Client: The target is the acyl carrier protein from a candidate division KSB3 bacterium.

Target sequence: MCCSRHREHAKASEAHETFSREGGGRSVADAALKTQLKEIISKATGGAIAADQIGDDVSLMDLGVDSMAALEVVMELESQFGVSITDMEAGKEAFSSINSLAAFVETNKA

Starting binder sequence: SSSNKTKKEKIKEALKEAKPELKEIHDETKAELEKLKEENGEGITEKTIREAPFEPVFAEFIKRQKRILREIDN

The predicted pose of the binder on its target:
């Protein structure tokens, strides 16, 4: 009968998949940061790499991020988070993946 | 403390002004490798050429960033 469909769970289940891109309840601070970083990287490449195509542990250099794109990202990190790269090895490690970059930002912004 | 939004914008502007010089290092490194690829013909890939400027560009960027930070703090 149609009354069974009145339950909020059925609505939430189907509509939630459509509207819960930013569901948030399971997100930790670094998950939101990773999403933000992916957007910054995508913008720095001029959209050549879409933010949703960037895996968390995929090498950013293998995706096609070059030194000028990485530089754009670093400048944006300073602008948004106040994070500075003052060591070459830290910079190379930070740009290994989104996971590395997020950890770097978390360590240095606080 | 971490209240430095005006400082952050000054750093961003100063580094943006340095960007053409950093791009020269990027282009010069790539041009050197492209010349070697033309002369050698093997062992130098597009990936190698893309990645080679990373170290010299970032070394110069870090040097300038440290100088700018010191000047702003004064």
């Amino acid at each position: 009968m149609c009354c069974s469909r009145h339950r909020e769970h059925a609505k939430a289940s189907e509509a939630h998949e459509t509207f819960s891109r930013e569901g948030g309840g399971r997100s930790v601070a670094d998950a939101a940061l990773k999403t933000q970083l992916k957007e910054i990287i995508s913008k720095a490449t001029g959209g050549a790499i879409a933010a949703d195509q960037i895996g968390d542990d995929v090498s950013l250099m293998d995706l096609g991020v070059d030194s000028m794109a990485a530089l754009e990202v670093v400048m944006e990190l300073e602008s948004q988070f106040g994070v500075s790269i003052t060591d070459m090895e830290a910079g190379k490690e930070a740009f290994s993946s989104i996971n590395s970059l997020a950890a770097f930002v978390e360590t240095n912004k606080a | 403390s971490s209240s430095n939004k005006t400082k952050k914008e000054k750093i961003k502007e100063a580094l943006k002004e340095a960007k053409p010089e950093l791009k020269e290092i990027h282009d010069e490194t790539k041009a050197e490798l492209e010349k070697l690829k033309e002369e050698n013909g093997e062992g130098i890939t597009e990936k190698t050429i893309r990645e080679a400027p990373f170290e010299p560009v970032f070394a110069e960027f870090i040097k300038r960033q440290k100088r700018i930070l010191r000047e702003i703090d004064n």

Consultant: All structures and binding effects here are model predictions, not experimental findings.

Client: The first mutant changes the binder's Glu24 to Arg and Ile62 to Leu. Glu24 has no steady contact, while Ile62, on helix 2, lies against the target's Ile85, Thr86, Asp87 and Met88. Is this predicted to strengthen or weaken binding?

Consultant: Neither; predicted binding stays about the same. Arg24 finds no partner, and Leu62, similar in size and greasiness to isoleucine, keeps the same neighbors. The starting design remains the template, meaning the best design so far, on which each mutant is built.

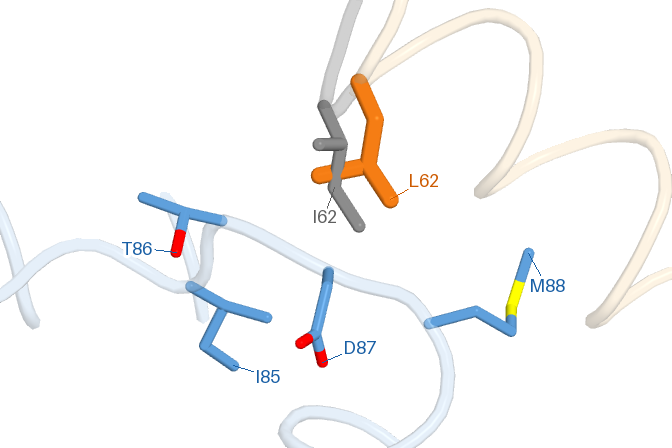
Ile62 to Leu beside the target's Ile85, Thr86, Asp87 and Met88, with the old side chain gray, the new one orange and target residues blue. These views use one predicted model apiece and draw its polar contacts as dashes; the text goes by what most predictions agree on, which may be fewer bonds.

Client: Next come Ile11 to Val, Lys19 to Trp, Glu51 to Asp and Ile62 to Leu again. On helix 1, Ile11 grazes the target's Glu78, and Lys19 touches its Met68 and salt-bridges its Glu72. On helix 2, Glu51 touches the target's Met61, near the like-charged Asp62. How's predicted binding affected?

Consultant: Positively, and all four enter the template. Trp19 spreads over the target's Met68, Leu71, Glu72 and Met75, a largely greasy surface that plausibly suits a broad ring. The shorter Asp51 may ease repulsion from Asp62. Val11 has no steady contact, and Leu62 loses Met88. No single replacement can take the credit.

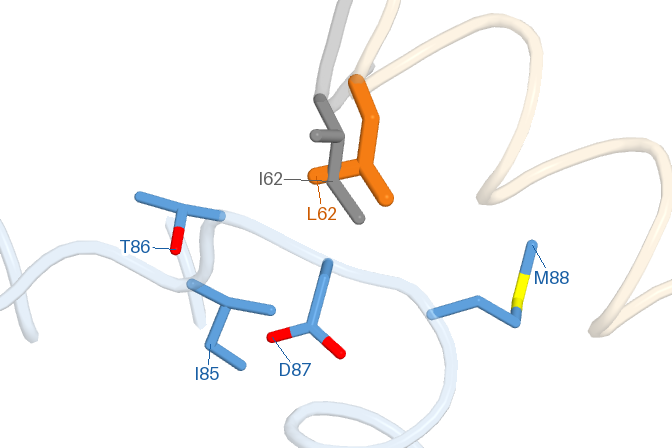
Ile62 to Leu, with the target's Ile85, Thr86, Asp87 and Met88.

Client: What consequence do Pro53 to Ile and Phe58 to His have? Both are on helix 2, where Pro53 brushes the target's Ser67 and Phe58 sits against its Ala70, Leu71, Val74 and Met88.

Consultant: Predicted binding becomes much weaker. Ile53 still only brushes Ser67. His58 hydrogen-bonds to that residue's backbone but loses Val74, and the binder's His26 loses its own bond to Ser67. A polar ring may suit this hydrophobic patch poorly, though removing the proline could also matter.

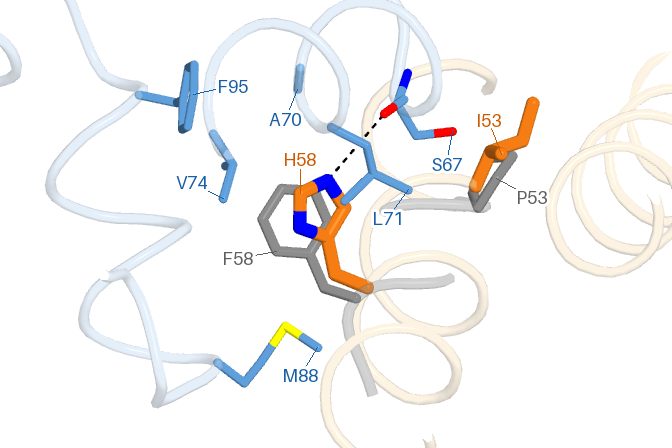
Phe58 to His and Pro53 to Ile, with the target's Ser67, Ala70, Leu71, Val74 and Met88.

Client: Take Leu22 to Phe, Val57 to Asn, Phe58 to Lys and Ala59 to Phe. Leu22 touches the target's Met68, Val57 its Ser67 and Leu71, and Phe58 that hydrophobic patch; Ala59 just reaches its Met88. In which direction do these push predicted binding?

Consultant: Sharply downward. The model cannot place the binder reliably, so there are no new contacts to interpret. Burying a charge at 58 and a polar group at 57 is probably costly, and the added rings may crowd their neighbors.

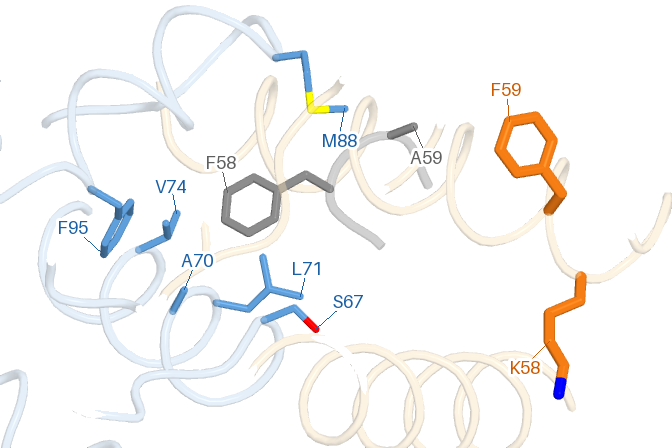
Phe58 to Lys and Ala59 to Phe, laid onto the template's pose near the target's Leu71, Val74 and Met88.

Client: Are Leu15 to Pro and Phe58 to Val predicted to strengthen or weaken binding? Leu15 rests on the target's Met75, and Phe58 on the same patch as before.

Consultant: Predicted to weaken it greatly, again with no dependable placement. Proline lacks the backbone hydrogen that a helix needs, so I suspect it disrupts helix 1. This pair cannot show what valine does by itself.

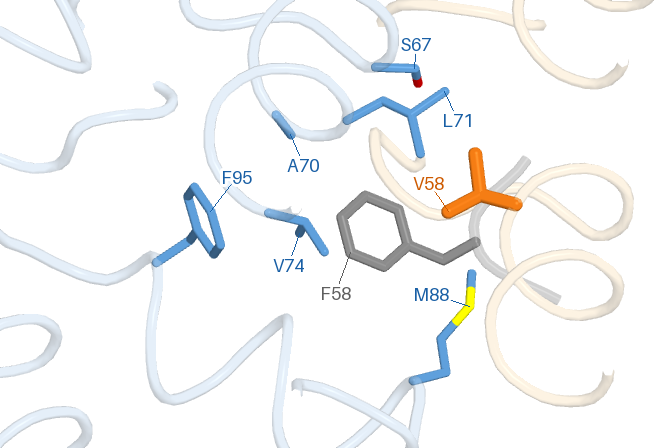
Phe58 to Val, with the target's Ala70, Leu71, Val74 and Met88.

Client: How's predicted binding affected by Leu22 to Met and Phe54 to Thr? Leu22 contacts the target's Met68, while Phe54, on helix 2, covers its Met61, Asp66, Ser67 and Ala70.

Consultant: Negatively. Met22 moves to the target's Leu71, and Thr54 hardly reaches Ser67. Losing the broad cover of the ring is the likelier cause.

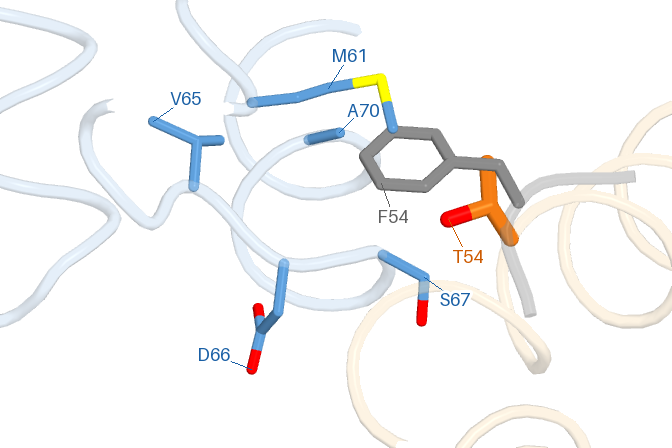
Phe54 to Thr, with the target's Met61, Asp66, Ser67 and Ala70.

Client: Now Pro53 to Asp and Phe61 to Tyr. Pro53 skims the target's Ser67, and Phe61 nestles against its Leu71, Val74 and Met75. What's the consequence?

Consultant: Computed binding becomes weaker. Tyr61 gains a hydrogen bond to the target's Glu78 but loses Met75. Asp53 brings negative charge near the target's Asp66, and the binder's Lys47 loses its salt bridge to Asp62. Either replacement could be responsible.

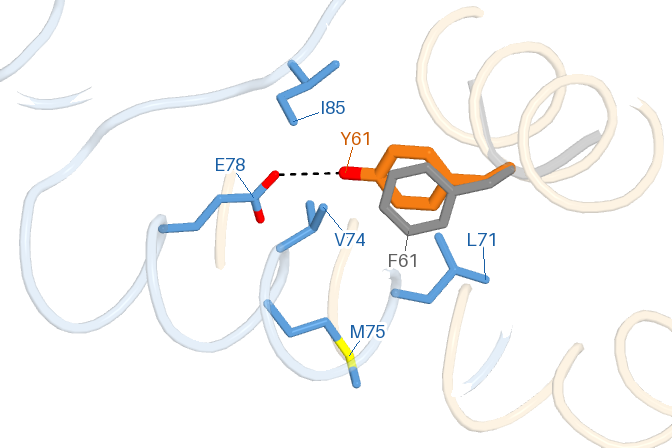
Phe61 to Tyr, with the target's Leu71, Val74, Met75 and Glu78.

Client: Which way do Arg50 to Leu and Leu62 to Gln push binding? Arg50, on helix 2, salt-bridges the target's Asp62 and hydrogen-bonds to its Met61 backbone. Leu62 lies along its Ile85, Thr86 and Asp87.

Consultant: Downward, in the predictions. Leu50 touches Met61 and Asp66 without those polar links. Gln62 bonds to the Thr86 backbone but gives up Ile85 and Asp87, suggesting that a hydrogen bond may not repay lost packing along this loop. The two effects can't be separated.

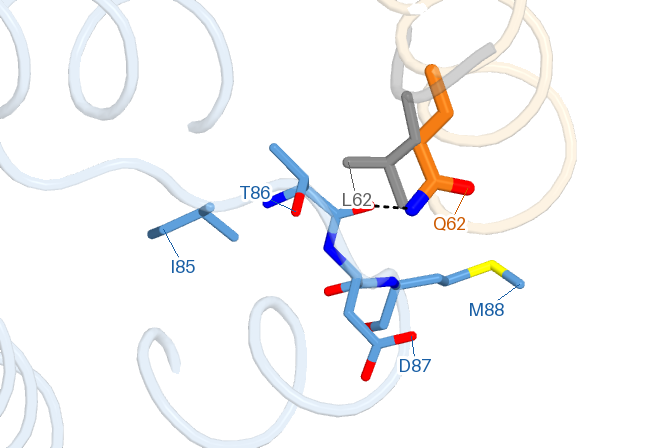
Leu62 to Gln, with the target's Ile85, Thr86, Asp87 and Met88.

Client: Consider Lys16 to Arg and Gln65 to Lys. Lys16, on helix 1, scarcely meets the target's Glu72, and Gln65, on helix 2, hydrogen-bonds to its Glu78. Are they predicted to strengthen or weaken binding?

Consultant: Predicted to strengthen it, so both join the template. Arg16 forms a salt bridge with Glu72, and Lys65 forms one with Glu78. Arginine's longer reach and lysine's added charge probably both suit this acidic target helix, though their shares are unknown.

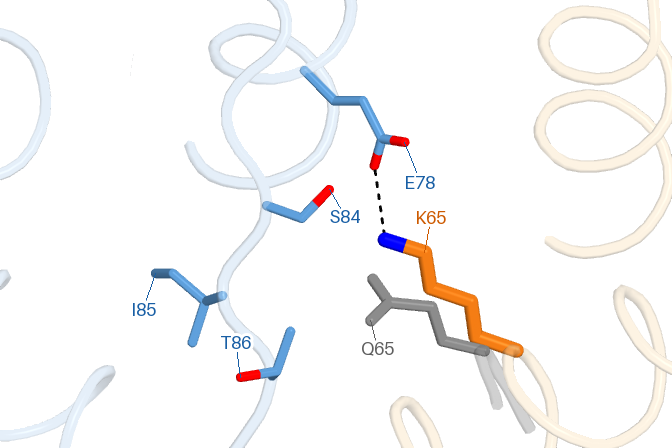
Gln65 to Lys, with the target's Glu78, Ser84, Ile85 and Thr86.

Client: How's predicted binding affected by Arg50 to Glu and Asp51 to Phe? Arg50 holds the target's Asp62 and Met61 backbone, and Asp51 leans on Met61.

Consultant: Negatively. Phe51 still touches Met61. Glu50 makes a backbone hydrogen bond with the target's Ser67 but sits near its Asp66, and the binder's Lys47 loses its bridge to Asp62. Repulsion between acids is a plausible cause.

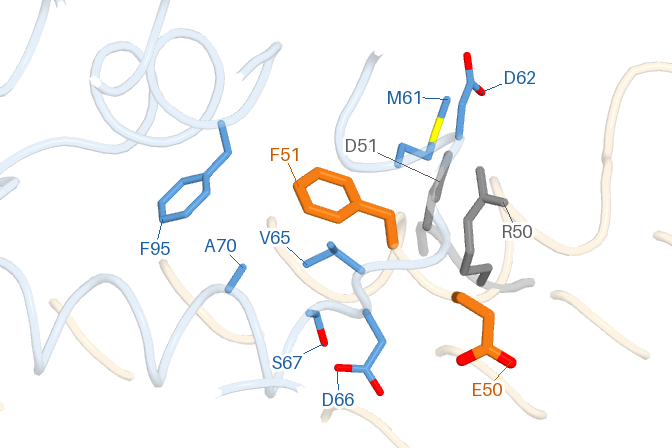
Arg50 to Glu and Asp51 to Phe, with the target's Met61, Asp62, Asp66 and Ser67.

Client: What follows from Arg16 to Pro, Lys23 to Ala, Arg50 to Glu and Asp51 to Tyr? Arg16 pairs with the target's Glu72, Lys23 lies on its Met68, and Arg50 and Asp51 meet its Met61, with Arg50 also bridging to Asp62.

Consultant: Predicted binding becomes far weaker. Pro16 loses the salt bridge and may distort helix 1, Ala23 barely reaches Met68, and Glu50 again faces Asp66. Tyr51 hydrogen-bonds to the backbone of Met61 and Asp62, apparently without making up for all that.

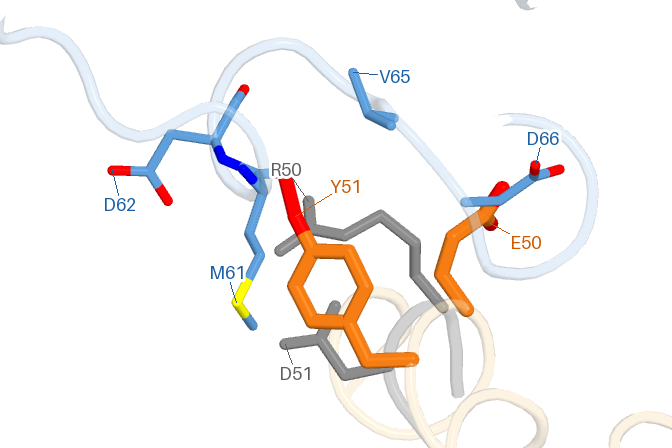
Asp51 to Tyr and Arg50 to Glu, with the target's Met61, Asp62 and Asp66.

Client: In which direction do Lys8 to Asn and Pro53 to Glu push predicted binding? Lys8, on helix 1, only grazes the target's Gly82, as Pro53 does its Ser67.

Consultant: Downward. Asn8 bonds to the target's Glu78 backbone, and the Glu53 backbone to Ser67. However, the binder's His26, Lys47 and Arg50 each lose a polar link. Proline may help set the geometry of this part of helix 2, though it is never replaced alone.

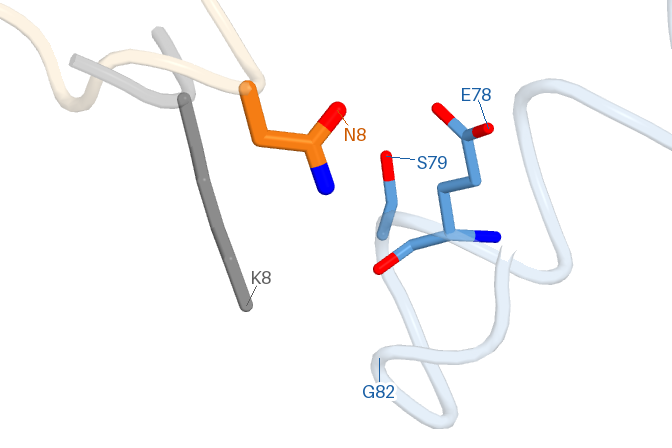
Lys8 to Asn, with the target's Glu78, Ser79 and Gly82.

Client: Next are Trp19 to Leu, His26 to Met, Asp51 to Met and Phe58 to Met. Trp19 spans the target's Met68, Leu71, Glu72 and Met75, hydrogen-bonding to Glu72. His26 touches its Asp66 and Met68 and bonds to Ser67. Asp51 meets its Met61, and Phe58 now contacts its Leu71, Val74, Ile85, Met88 and Gly91. Is binding predicted to strengthen or weaken?

Consultant: Predicted to weaken. Leu19 and Met26 keep much of the packing, but neither side chain can supply the former hydrogen bond. Met51 stays on Met61, and Met58 retains only Leu71 and Met88. Several small losses may add up.

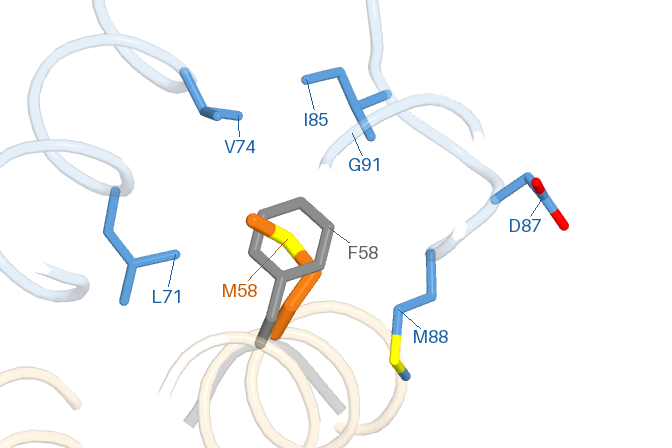
Phe58 to Met, with the target's Leu71, Val74, Ile85, Met88 and Gly91.

Client: How's predicted binding affected by Lys8 to Ile, Val57 to Leu, Phe58 to Asp and Ala59 to Leu? Lys8 and Ala59 skim the target's Gly82 and Met88, respectively. Val57 touches its Ser67 and Leu71, and Phe58 occupies the hydrophobic patch.

Consultant: Very negatively, and no trustworthy complex emerges. Aspartate at 58 is my main suspect, since it would have to shed water with no positive partner in that patch. Extra bulk at 57 and 59 may contribute.

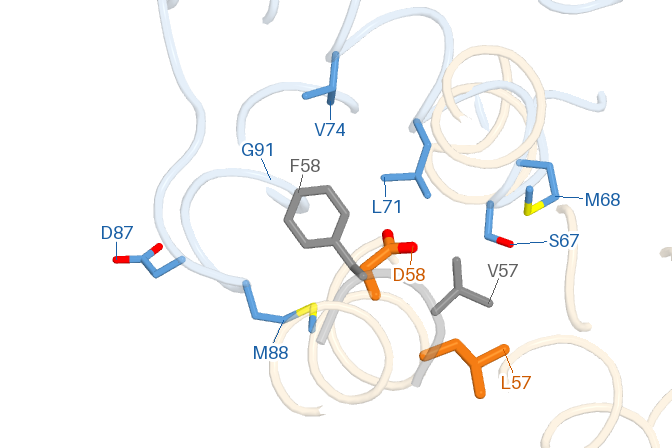
Phe58 to Asp and Val57 to Leu, laid onto the template's pose near the target's Ser67, Leu71, Val74 and Met88.

Client: What consequence do Arg16 to Glu, Trp19 to Leu, Asp51 to Met and Lys65 to Arg have? Arg16 and Trp19 both bond to the target's Glu72, with Trp19 also covering its Met68, Leu71 and Met75. Asp51 touches its Met61, and Lys65 pairs with its Glu78.

Consultant: Modelled binding becomes weaker. Glu16 loses the bridge, and Leu19 keeps only Met75. Met51 stays on Met61, while Arg65 preserves the Glu78 bridge and adds a bond to the target's Ser84. The trouble therefore probably lies on helix 1.

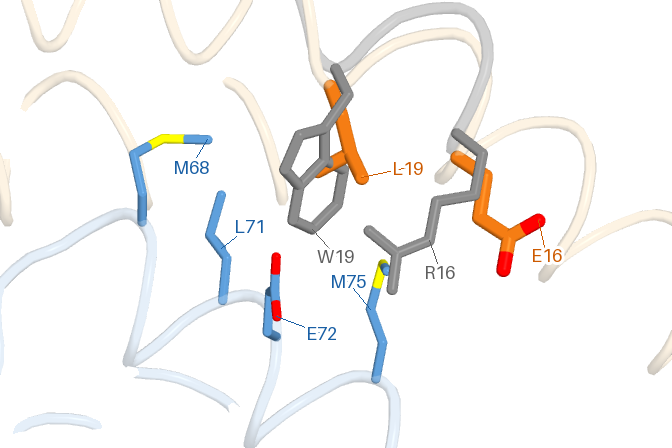
Trp19 to Leu and Arg16 to Glu, with the target's Met68, Leu71, Glu72 and Met75.

Client: Where do Lys47 to Tyr and Phe54 to Ile push predicted binding? Lys47 salt-bridges the target's Asp62, and Phe54 in this template rests on its Ser67, Met88, Gly91 and Lys92.

Consultant: Downward. Tyr47 has no lasting contact, and Ile54 touches only the target's Met61. As with threonine, a smaller, branched side chain seems unable to match the ring's reach, though the lost bridge could count too.

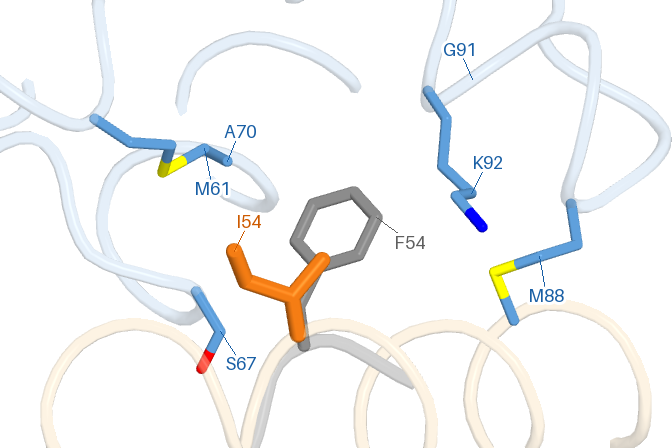
Phe54 to Ile, with the target's Met61, Ser67, Met88, Gly91 and Lys92.

Client: Are Trp19 to Arg and Phe58 to Leu predicted to strengthen or weaken binding? Trp19 covers the target's Met68, Leu71, Glu72 and Met75, and Phe58 the patch around its Val74 and Met88.

Consultant: Predicted to weaken it. Arg19 salt-bridges Glu72 and touches Met68 but abandons Leu71 and Met75, resembling the original lysine. Leu58 keeps just Met88. A charge at 19 may be a poor trade for tryptophan's surface, although both positions lose packing.

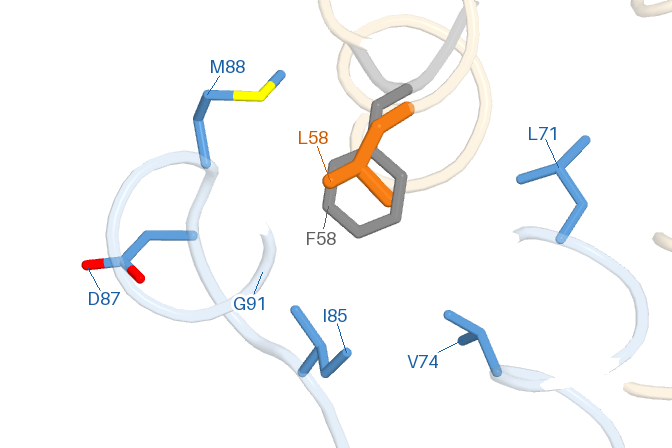
Phe58 to Leu, with the target's Leu71, Val74, Ile85, Met88 and Gly91.

Client: How's predicted binding affected by Arg50 to Ala and Phe58 to Val? Arg50 links to the target's Asp62 and Met61 backbone, and Phe58 sits in that same patch.

Consultant: It isn't, really, and the template stays. Ala50 just brushes the target's Asp66, and Val58 touches only Met88, so the contacts don't explain the tolerance. Neither original residue seems indispensable, which points further toward Pro15 as the problem in the earlier Val58 mutant.

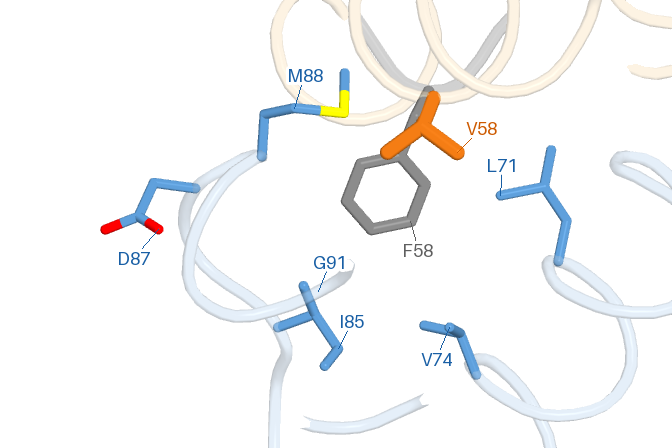
Phe58 to Val, with the target's Leu71, Val74, Ile85, Met88 and Gly91.

Client: What consequence do Trp19 to Leu and His26 to Gln have? Besides their packing, Trp19 hydrogen-bonds to the target's Glu72 and His26 to its Ser67.

Consultant: Predicted binding becomes weaker. Gln26 hydrogen-bonds to the target's Asp66, Ser67 and Met68 backbone. Leu19 keeps Met68, Leu71 and Met75 but loses Glu72. Every mutant that removes Trp19 fares worse, suggesting that it matters, though another replacement always accompanies it.

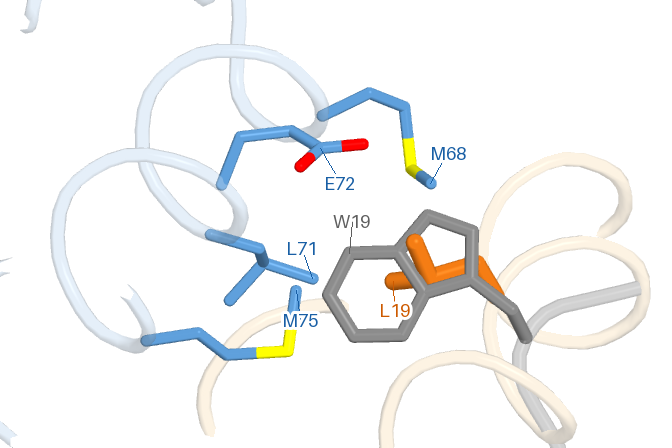
Trp19 to Leu, with the target's Met68, Leu71, Glu72 and Met75.

Client: Which design is best overall?

Consultant: The template carrying Ile11 to Val, Lys16 to Arg, Lys19 to Trp, Glu51 to Asp, Ile62 to Leu and Gln65 to Lys. It is predicted to bind far better than the start, with a confidently modelled interface.

Final binder sequence: SSSNKTKKEKVKEALREAWPELKEIHDETKAELEKLKEENGEGITEKTIRDAPFEPVFAEFLKRKKRILREIDN

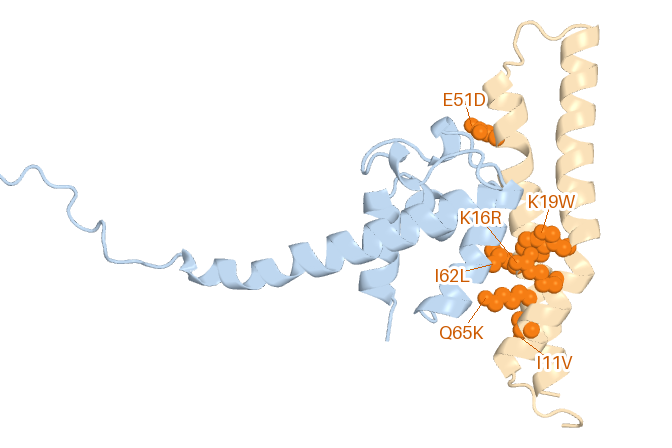
The whole final complex, with the target pale blue, the binder pale orange and side chains that differ from the start as orange spheres.

Client: So what does this target want from a binder?

Consultant: The predictions favor hydrophobic cover over the target's Met68, Leu71, Val74, Met75 and Met88. The binder supplies it through aromatic rings at 19, 54 and 61, supported by Leu15, Val57, Leu62 and a nonpolar residue at 58, where phenylalanine reaches widely but valine can be tolerated.

Around that core, they favor positive side chains facing the target's acids: the binder's Arg16 to Glu72, Lys65 to Glu78, and Lys47 and the more expendable Arg50 to Asp62. Keeping Pro53, and His26 with its bond to the target's Ser67, also looks prudent.

They disfavor proline at 15 or 16, polar or charged residues at 58, smaller side chains at 19 or 54, and acids at 16, 50 or 53. Since these replacements all come in groups, each individual preference remains an inference.